# Designing a minibinder against the eIF-4F 25 kDa subunit

The target was the eIF-4F 25 kDa subunit from Panheteroptera.

Target sequence: MEVVNYWDYKHPLEHTWTLWYLDSTRTKNWEECLMEVGSFSTIEDFWCFFNHIKPVSHLKVGCDYSLFKRGIRPMWEDDANKDGGRWMINVDKKTTTPGLDKYWLELVMCMIGECFTDHNENVNGATVNIRGKGNRISLWTRNTSNENGGMIKLGLKLKSVIGLAPNQVITFQTHQDCAKNNSSLAKATYFI

Starting binder: MTLQEIVEELAKSKDPEEAIKRFDELMEKYIEEQIEKGENSKYYLELKFYRLKQQLKELLANR

Co-folded model of the target and the binder:
Amino acid sequence: MEVVNYWDYKHPLEHTWTLWYLDSTRTKNWEECLMEVGSFSTIEDFWCFFNHIKPVSHLKVGCDYSLFKRGIRPMWEDDANKDGGRWMINVDKKTTTPGLDKYWLELVMCMIGECFTDHNENVNGATVNIRGKGNRISLWTRNTSNENGGMIKLGLKLKSVIGLAPNQVITFQTHQDCAKNNSSLAKATYFI
Amino acid sequence: MTLQEIVEELAKSKDPEEAIKRFDELMEKYIEEQIEKGENSKYYLELKFYRLKQQLKELLANR
């Protein structure tokens, strides 16, 4: 039997993903602050991108990374996002590297690695927001349905994959509610 | 034996090319086992193994 070196060729992902960068401190027009960094559809190309950009913990306040399936813009107004929402994980400023960086990488690997299984089709992308009052990681969904407990199951899987303790609460808000209100817990559709 | 323990054991090899080949064989077997259990996707495991393989290569190169 000939042994083929499994790692001598590029290994495809299920989808092509687009990485975005936002620096909201540049102008008032946030669309001018948003930059498409690039896309990848293989394991090797993902690591090439990830290993050559700043770790999320090193981004300045007001900056975001976003990683979305190709064709979906990282904005709630996109046709794919507008009827959906996001699971939100608040990461305290006291939580230092590797906390934020590890959470983001584990989420990204799970997402592009299709680990949400029965729920992969509802996952559109993920964001990390660096802010003065605290950092946030969000998983964005196509819809808001909890039919048969599906949204709760997705949230529990998210907590497990990134290594959150069971007592750490995460919340889900619809994008419509987020646009109307800055208070996450007062308007949460789900929490776990 | 954990995945990290496998990397550390292979890093002791006197033959770096054989250690890399052995790593690839073990990871393919591990992927098959995990997929049969339904616990992880092939894509996710391949993402993780890329990092472990780079770690192994660095350990082999630095001794």
């Amino acid at each position: 039997m000939e042994v083929v070196n499994y790692w001598d060729y590029k290994h495809p992902l299920e989808h092509t993903w687009t990485l975005w960068y936002l620096d909201s401190t540049r102008t008032k027009n946030w669309e001018e602050c948003l930059m498409e960094v690039g896309s990848f559809s293989t394991i090797e190309d993902f690591w090439c991108f990830f290993n050559h950009i700043k770790p999320v913990s090193h981004l300045k306040v007001g900056c975001d990374y976003s990683l979305f399936k190709r064709g979906i813009r990282p904005m709630w107004e996109d046709d794919a996002n507008k009827d959906g929402g996001r699971w939100m994980i608040n990461v305290d400023k006291k939580t230092t590297t590797p906390g934020l960086d590890k959470y983001w990488l584990e989420l990204v690997m799970c997402m592009i690695g299709e680990c949400f299984t029965d729920h992969n089709e509802n996952v559109n992308g993920a964001t990390v927001n660096i802010r003065g009052k605290g950092n946030r990681i969000s998983l964005w969904t196509r819809n808001t349905s909890n039919e048969n407990g599906g949204m709760i199951k997705l949230g529990l899987k998210l907590k497990s994959v990134i290594g959150l303790a069971p007592n750490q609460v995460i919340t889900f808000q619809t994008h419509q509610d987020c646009a109307k209100n800055n208070s996450s817990l007062a308007k949460a559709t789900y929490f776990i | 034996m954990t995945l990290q323990e496998i990397v550390e054991e292979l890093a002791k090899s006197k033959d770096p090319e054989e250690a890399i080949k052995r790593f690839d064989e073990l990871m393919e077997k591990y992927i098959e086992e995990q997929i049969e259990k339904g616990e992880n996707s092939k894509y996710y495991l391949e993402l993780k193994f890329y990092r472990l393989k780079q770690q192994l290569k660095e350990l082999l190169a630095n001794r």

All structures and binding changes here were predicted by computer, not measured.

## The binder's third helix and the loop before it

The first step combined Y43D, Y44R and F49H, and was predicted to weaken binding greatly. Originally, binder Y43 lay against target P12, L13, E14, G113 and E114, hydrogen bonding to E14. Binder Y44 covered target M109, C110 and C115 and hydrogen bonded to E106, while binder F49 touched target W7. With these helix 3 rings replaced, the binder docked differently: D43 met target I43, E44 and W47, R44 met target H11, and H49 had no stable partner. The starting design remained the current lead.

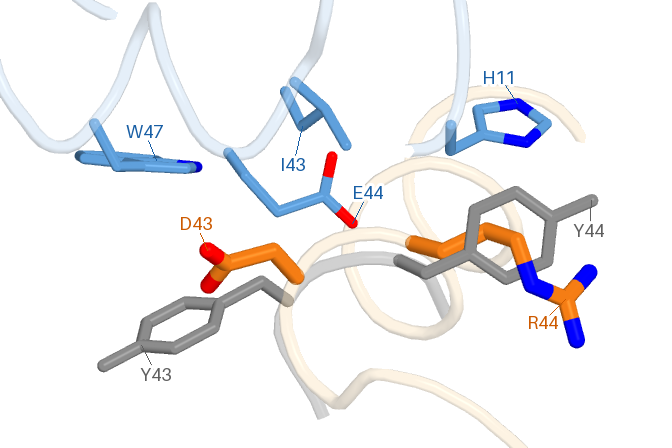
Y43D and Y44R near target H11, I43, E44 and W47, with the old binder overlaid on the new pose (old side chains gray, new ones orange, target residues blue). Only one of the repeated predictions is pictured each time, with dashes for its possible hydrogen bonds; the text counts only contacts that most of the models share.

Pairing Y43D with R51M was predicted to strengthen binding. Binder D43 kept only the contact with target G113, and M51 rested on target W47 as arginine had. The binder's loop gained a backbone hydrogen bond from E39 to target K157, and its N40 and S41 settled against target C115, although some packing on target Y6 and W7 was lost. Perhaps the smaller residue at 43 let the loop approach, but neither substitution was tested alone. Both entered the current lead.

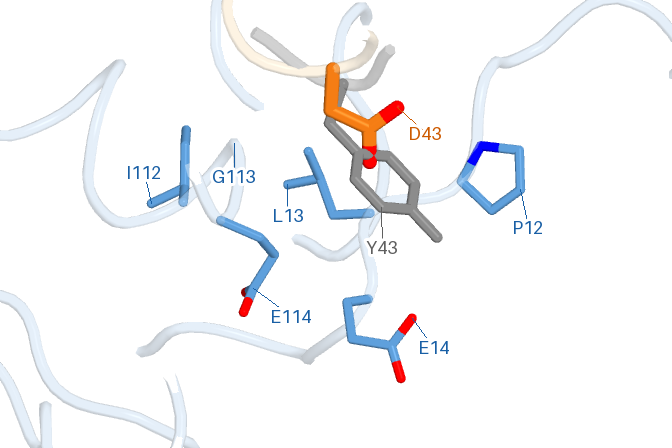
Y43D beside target P12, L13, E14, G113 and E114.

Next came E32A, E39F and N40Y, together predicted to strengthen binding. Binder position 32, in helix 2, made no lasting contact before or after. In the loop, F39 retained the backbone bond to target K157 and added packing against K157 and S160. Binder Y40 stayed on target C115 but lost asparagine's hydrogen bond to K157. A ring can cover the hydrocarbon stem of a lysine, which may explain the gain. All three substitutions were carried forward.

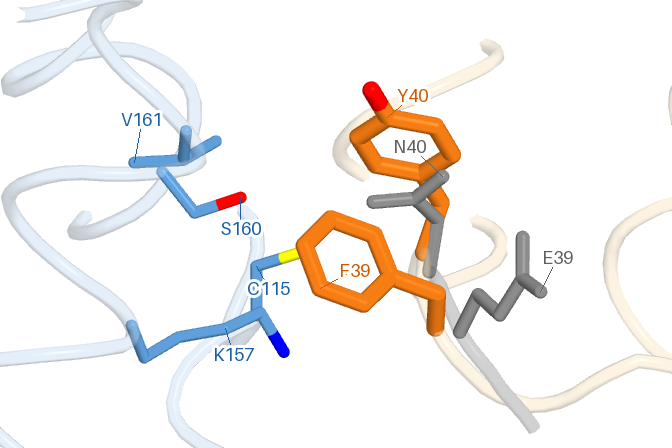
E39F and N40Y with target C115, K157, S160 and V161.

## Around target M109 and G113

With K42P and L47Y, predicted binding weakened sharply. Binder K42 had no regular partner, but L47 had nestled among target I43, F46, M109 and I112. The variant could not be placed reliably, so its contacts were unknown. Tyrosine may have crowded this nonpolar pocket, or proline may have disturbed helix 3. The current lead stood.

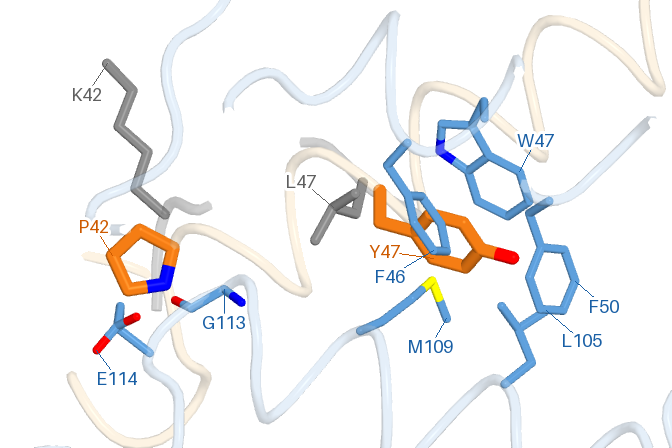
L47Y and K42P laid onto the earlier pose, near target F46, W47, M109 and G113.

F39R, S41L and Y44W were also predicted to weaken binding greatly, and were dropped. No trustworthy binding position emerged. The substitutions removed the ring that lay on target K157, the serine hydroxyl bonded to the backbone of target G113, and the tyrosine hydroxyl bonded to target E106. Any of these losses, or the added bulk, could have been responsible.

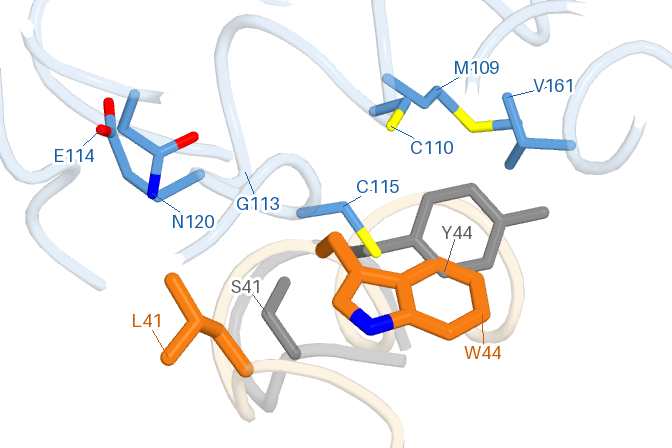
Y44W and S41L laid onto the earlier pose, near target M109, C110, G113 and C115.

The combination of Y40L, D43R and M51Q was predicted to weaken binding. Binder L40 still touched target C115, and Q51 still touched target W47. Binder R43 exchanged aspartate's hydrogen bond to target H11 for one to the backbone of P12, and binder E46 gained contact with target W7. These changes offered no clear explanation, and the variant was set aside.

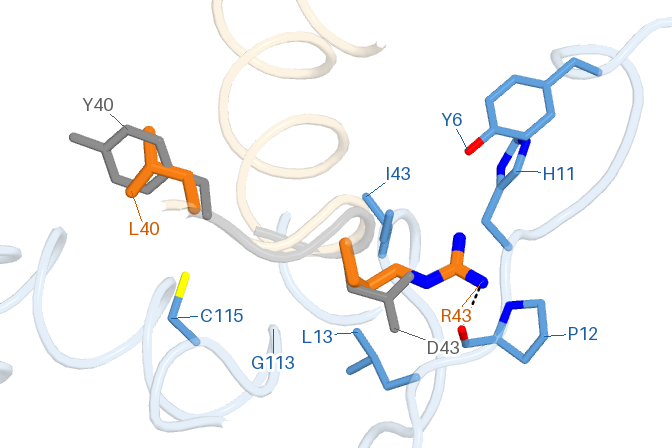
D43R and Y40L with target H11, P12, G113 and C115.

A large predicted weakening followed F39H, D43E and L47F, leaving the current lead unchanged. Again the binder's placement was uncertain. Histidine made loop position 39 more polar, and glutamate lengthened the side chain beside target G113. As with L47Y, a ring had replaced the leucine, suggesting that its pocket had little room for an aromatic group, though the companion substitutions left this unproven.

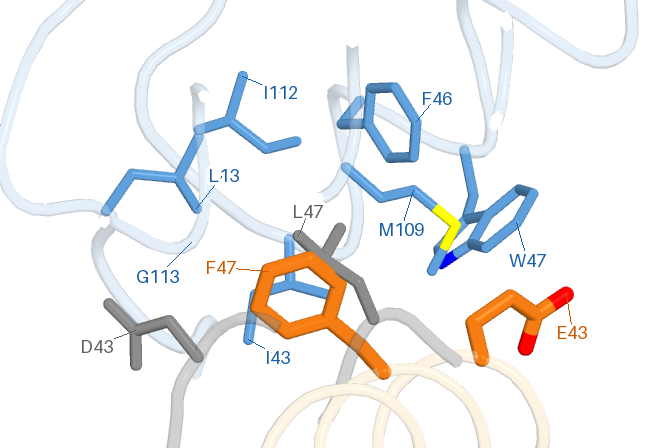
L47F and D43E among target I43, F46, W47, M109, I112 and G113.

Y44N with Y50W was predicted to weaken binding severely and was not kept. In the current lead, binder Y44 spanned target M109, C110 and C115, while Y50 lay on target I43, E44 and W47. The variant had no dependable docked structure. Asparagine was probably too short to replace the first ring, and tryptophan may have fitted poorly in place of the second. Arginine, tryptophan and asparagine at 44 had now all accompanied large predicted losses, pointing to a need for tyrosine's particular shape and hydroxyl.

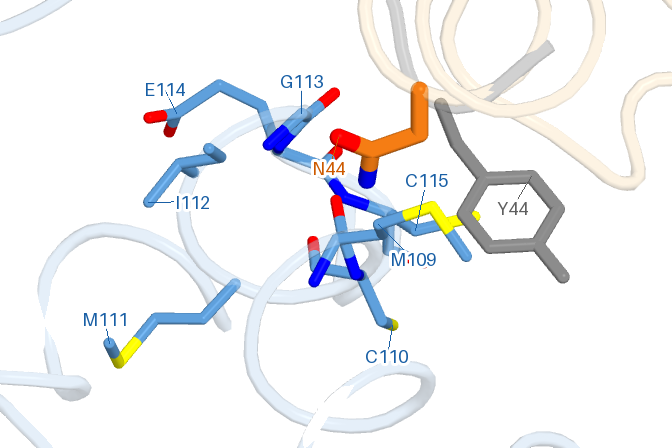
Y44N laid onto the earlier pose, beside target M109, C110, G113 and C115.

For Y40L with L47V, the prediction was much weaker binding, so the current lead stayed. Binder L40 remained on target C115, and V47 reached leucine's neighbours as well as target W47. Elsewhere, binder D43 lost its bond to target H11, and binder K48 came close to the similarly charged target K102. Y40L had appeared in a milder setback earlier, which cast suspicion on valine. Branching near the backbone makes it less comfortable in a helix, and it may have filled the pocket poorly.

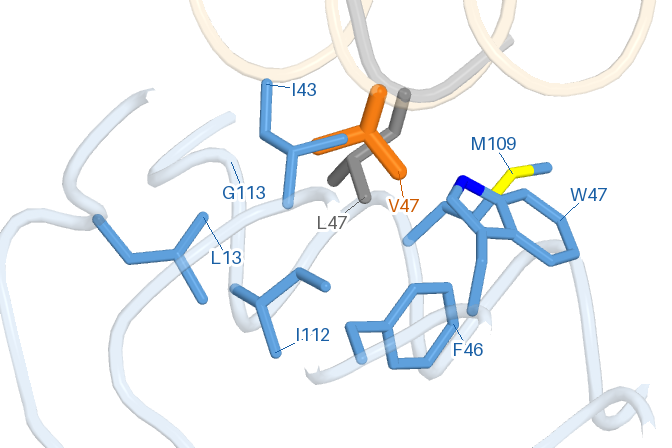
L47V among target I43, F46, W47, M109 and I112.

I20V, S41T and K48E together were predicted to weaken binding markedly. Binder position 20, in helix 2, stayed out of the interface, and T41 preserved serine's contacts with target G113 and C115. Binder K48, however, had formed a salt bridge with target E106, whereas E48 merely grazed target M109. Reversing the charge beside an acidic residue was the likeliest cause. None of the three was retained.

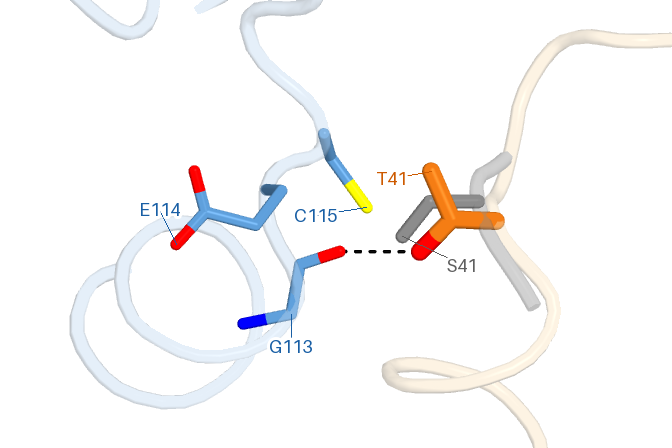
S41T beside target G113, E114 and C115.

## Target W7, target K157 and the surface between them

F49H and K53R were predicted to strengthen binding. Neither helix 3 position had a stable partner in the current lead, but both new side chains packed against target W7. Binder D24 also touched and hydrogen bonded to W7, and binder E46 bonded to target Y6, while D43 lost its bond to target H11. Histidine and arginine have flat groups that sit well against tryptophan, a plausible source of the gain. Both joined the current lead. F49H and Y43D had thus each succeeded away from Y44R, making that substitution the main suspect in the first step.

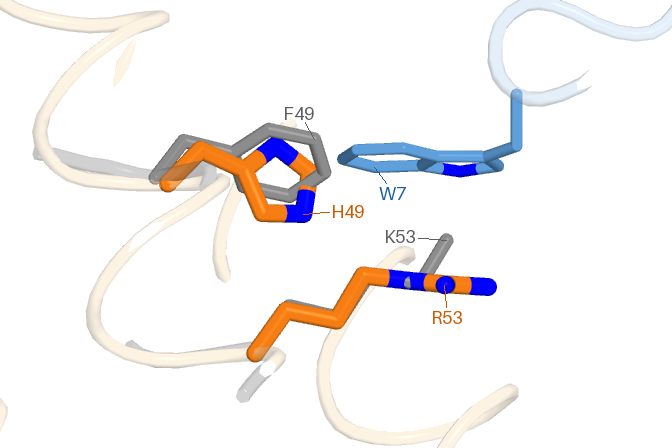
F49H and K53R next to target W7.

F39Y with E46R left predicted binding essentially unchanged. Binder Y39 stayed against target K157 and hydrogen bonded to S160, but gave up phenylalanine's packing on S160 and V161. Binder R46 still touched target Y6 without glutamate's hydrogen bond, and binder Y50 left target I43. Gains and losses may have cancelled, and the current lead was kept.

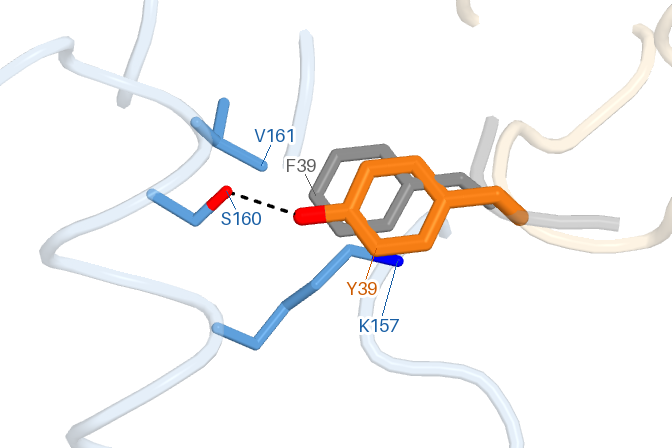
F39Y with target K157, S160 and V161.

Introducing F39S and R53I was predicted to weaken binding. Binder S39 kept the backbone bond to target K157, which needs no particular side chain, but lost the packing on K157, S160 and V161. Binder I53 did not hold target W7, and D24 let go of it too. Binder Y44 newly reached target V161, apparently too little to offset losses at both edges of the interface. The pair was discarded.

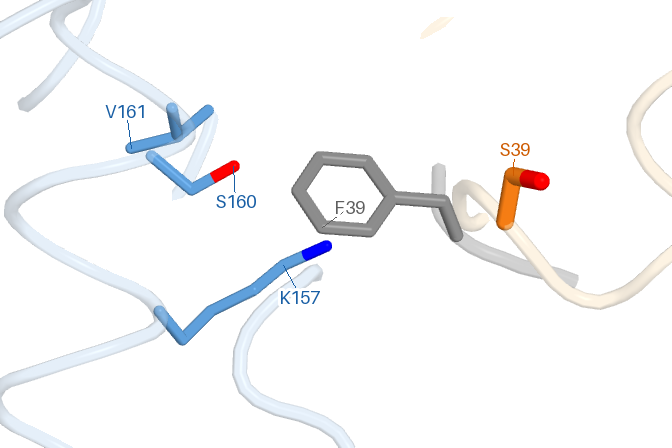
F39S with target K157, S160 and V161.

Predicted binding also weakened with Y40H, D43N and K48R, which were not adopted. Binder N43 still met target G113, and R48 preserved the salt bridge to target E106 while adding contact with M109. But binder H40 only brushed target C115, and its neighbour F39 no longer packed on target K157 and S160. The loss therefore seemed to lie in the loop.

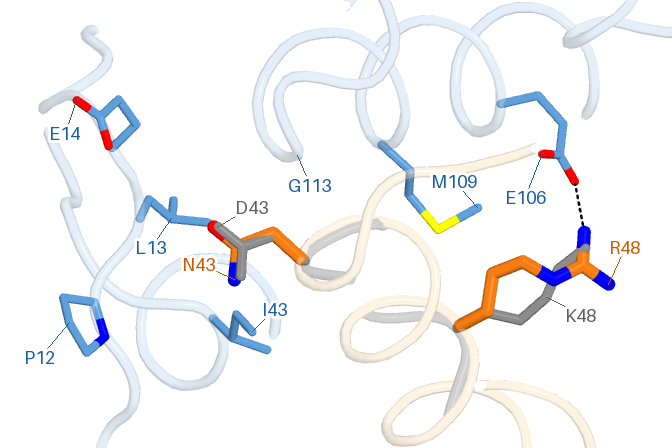
D43N and K48R near target L13, E106, M109 and G113.

The step with F39T, D43Q and L47S was predicted to weaken binding. Binder T39 kept only its backbone bond. Binder S47 lost the packing on target F46, W47, M109 and I112, although it added a hydrogen bond to W47, and contacts between binder E46 and target Y6 disappeared. Meanwhile, binder Q43 reached target P12 and L13, and Y40 reached target C110 and V161. These additions may explain why the setback was milder than with L47V, even though serine filled less of the pocket. The current lead held.

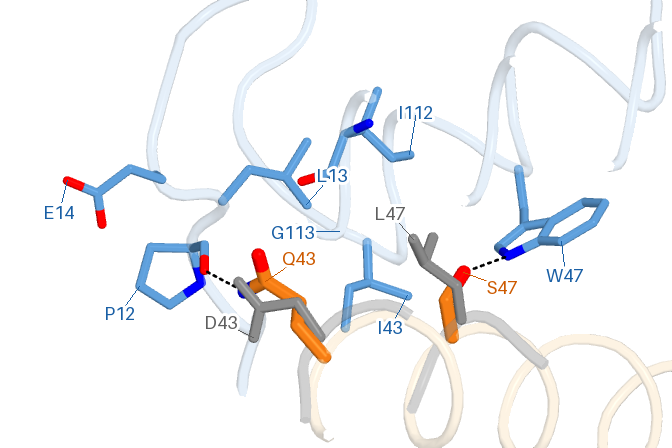
L47S and D43Q near target P12, L13, I43, W47 and I112.

D24E and Y40K gave a prediction of weaker binding and were rejected. The longer E24, in binder helix 2, lost aspartate's hold on target W7. Binder K40 left target C115 and only skimmed T117, while F39 lost its backbone bond to target K157 and its packing on K157 and S160. New contacts with target H11 and M109 apparently did not compensate. As with Y40H, replacing the tyrosine coincided with its neighbour loosening, suggesting that Y40 helped position the loop.

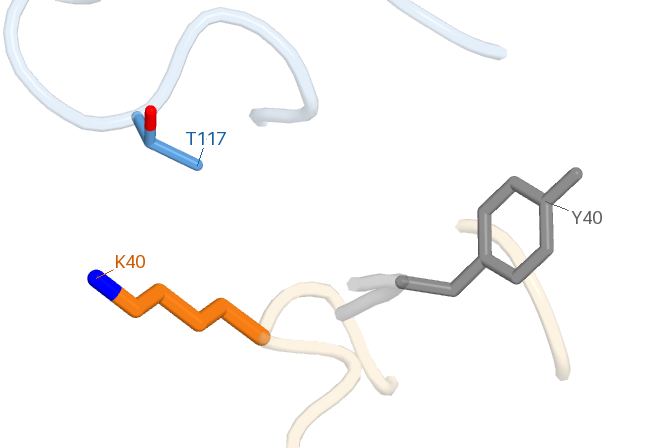
Y40K near target T117, with the old binder overlaid on the new pose.

F39D, S41N and Y50I were predicted to weaken binding substantially and were not carried forward. Binder D39 retained only the backbone bond to target K157. Binder N41 bonded to the backbones of target G113 and E114 but no longer packed on C115. Binder I50 kept target W7 and I43 while losing E44 and W47, and binder D24 lost its bond to W7. Reduced packing at all three substituted positions probably outweighed the extra hydrogen bond.

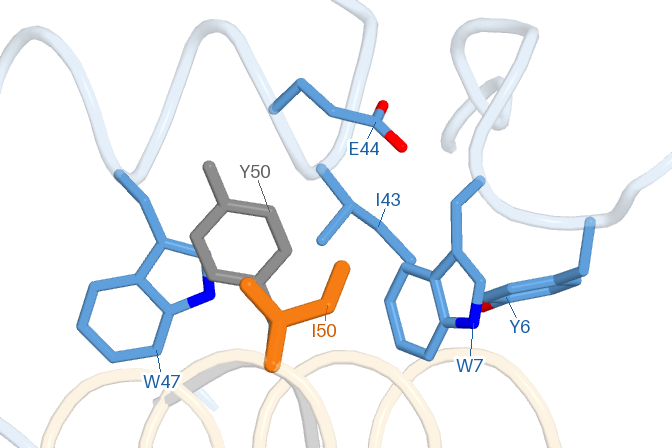
Y50I with target W7, I43, E44 and W47.

## What the target wants from a binder

The best design was the current lead established by F49H and K53R, which also carried E32A, E39F, N40Y, Y43D and R51M. It was predicted to bind far more strongly than the starting design, with a confidently modelled interface.

Final binder: MTLQEIVEELAKSKDPEEAIKRFDELMEKYIAEQIEKGFYSKDYLELKHYMLRQQLKELLANR

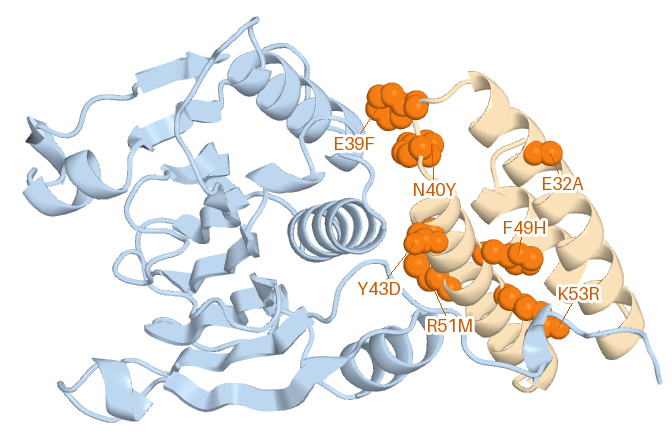
The final complex, with the target pale blue, the binder pale orange and side chains that differ from the start as orange spheres.

Because substitutions came in groups, individual preferences remained inferences. In binder helix 3, the predictions favored leucine at 47 for the pocket formed by target I43, F46, W47, M109 and I112. They favored tyrosine at 44, covering target M109 and bonding to E106, a positive charge at 48 to pair with E106, and tyrosine at 50 against target W47. Aspartate at 43 and methionine at 51 did well together.

In the binder's loop, the predictions favored phenylalanine or perhaps tyrosine at 39 against target K157, tyrosine at 40 on target C115, and serine at 41 bonded to the backbone of target G113. At the other edge, they favored binder H49, R53 and the short D24 around target W7.

The predictions argued against replacing binder Y44 or Y50, enlarging or shrinking L47, making position 48 acidic, or putting a small polar residue at 39. Extra hydrogen bonds generally did not make up for lost packing.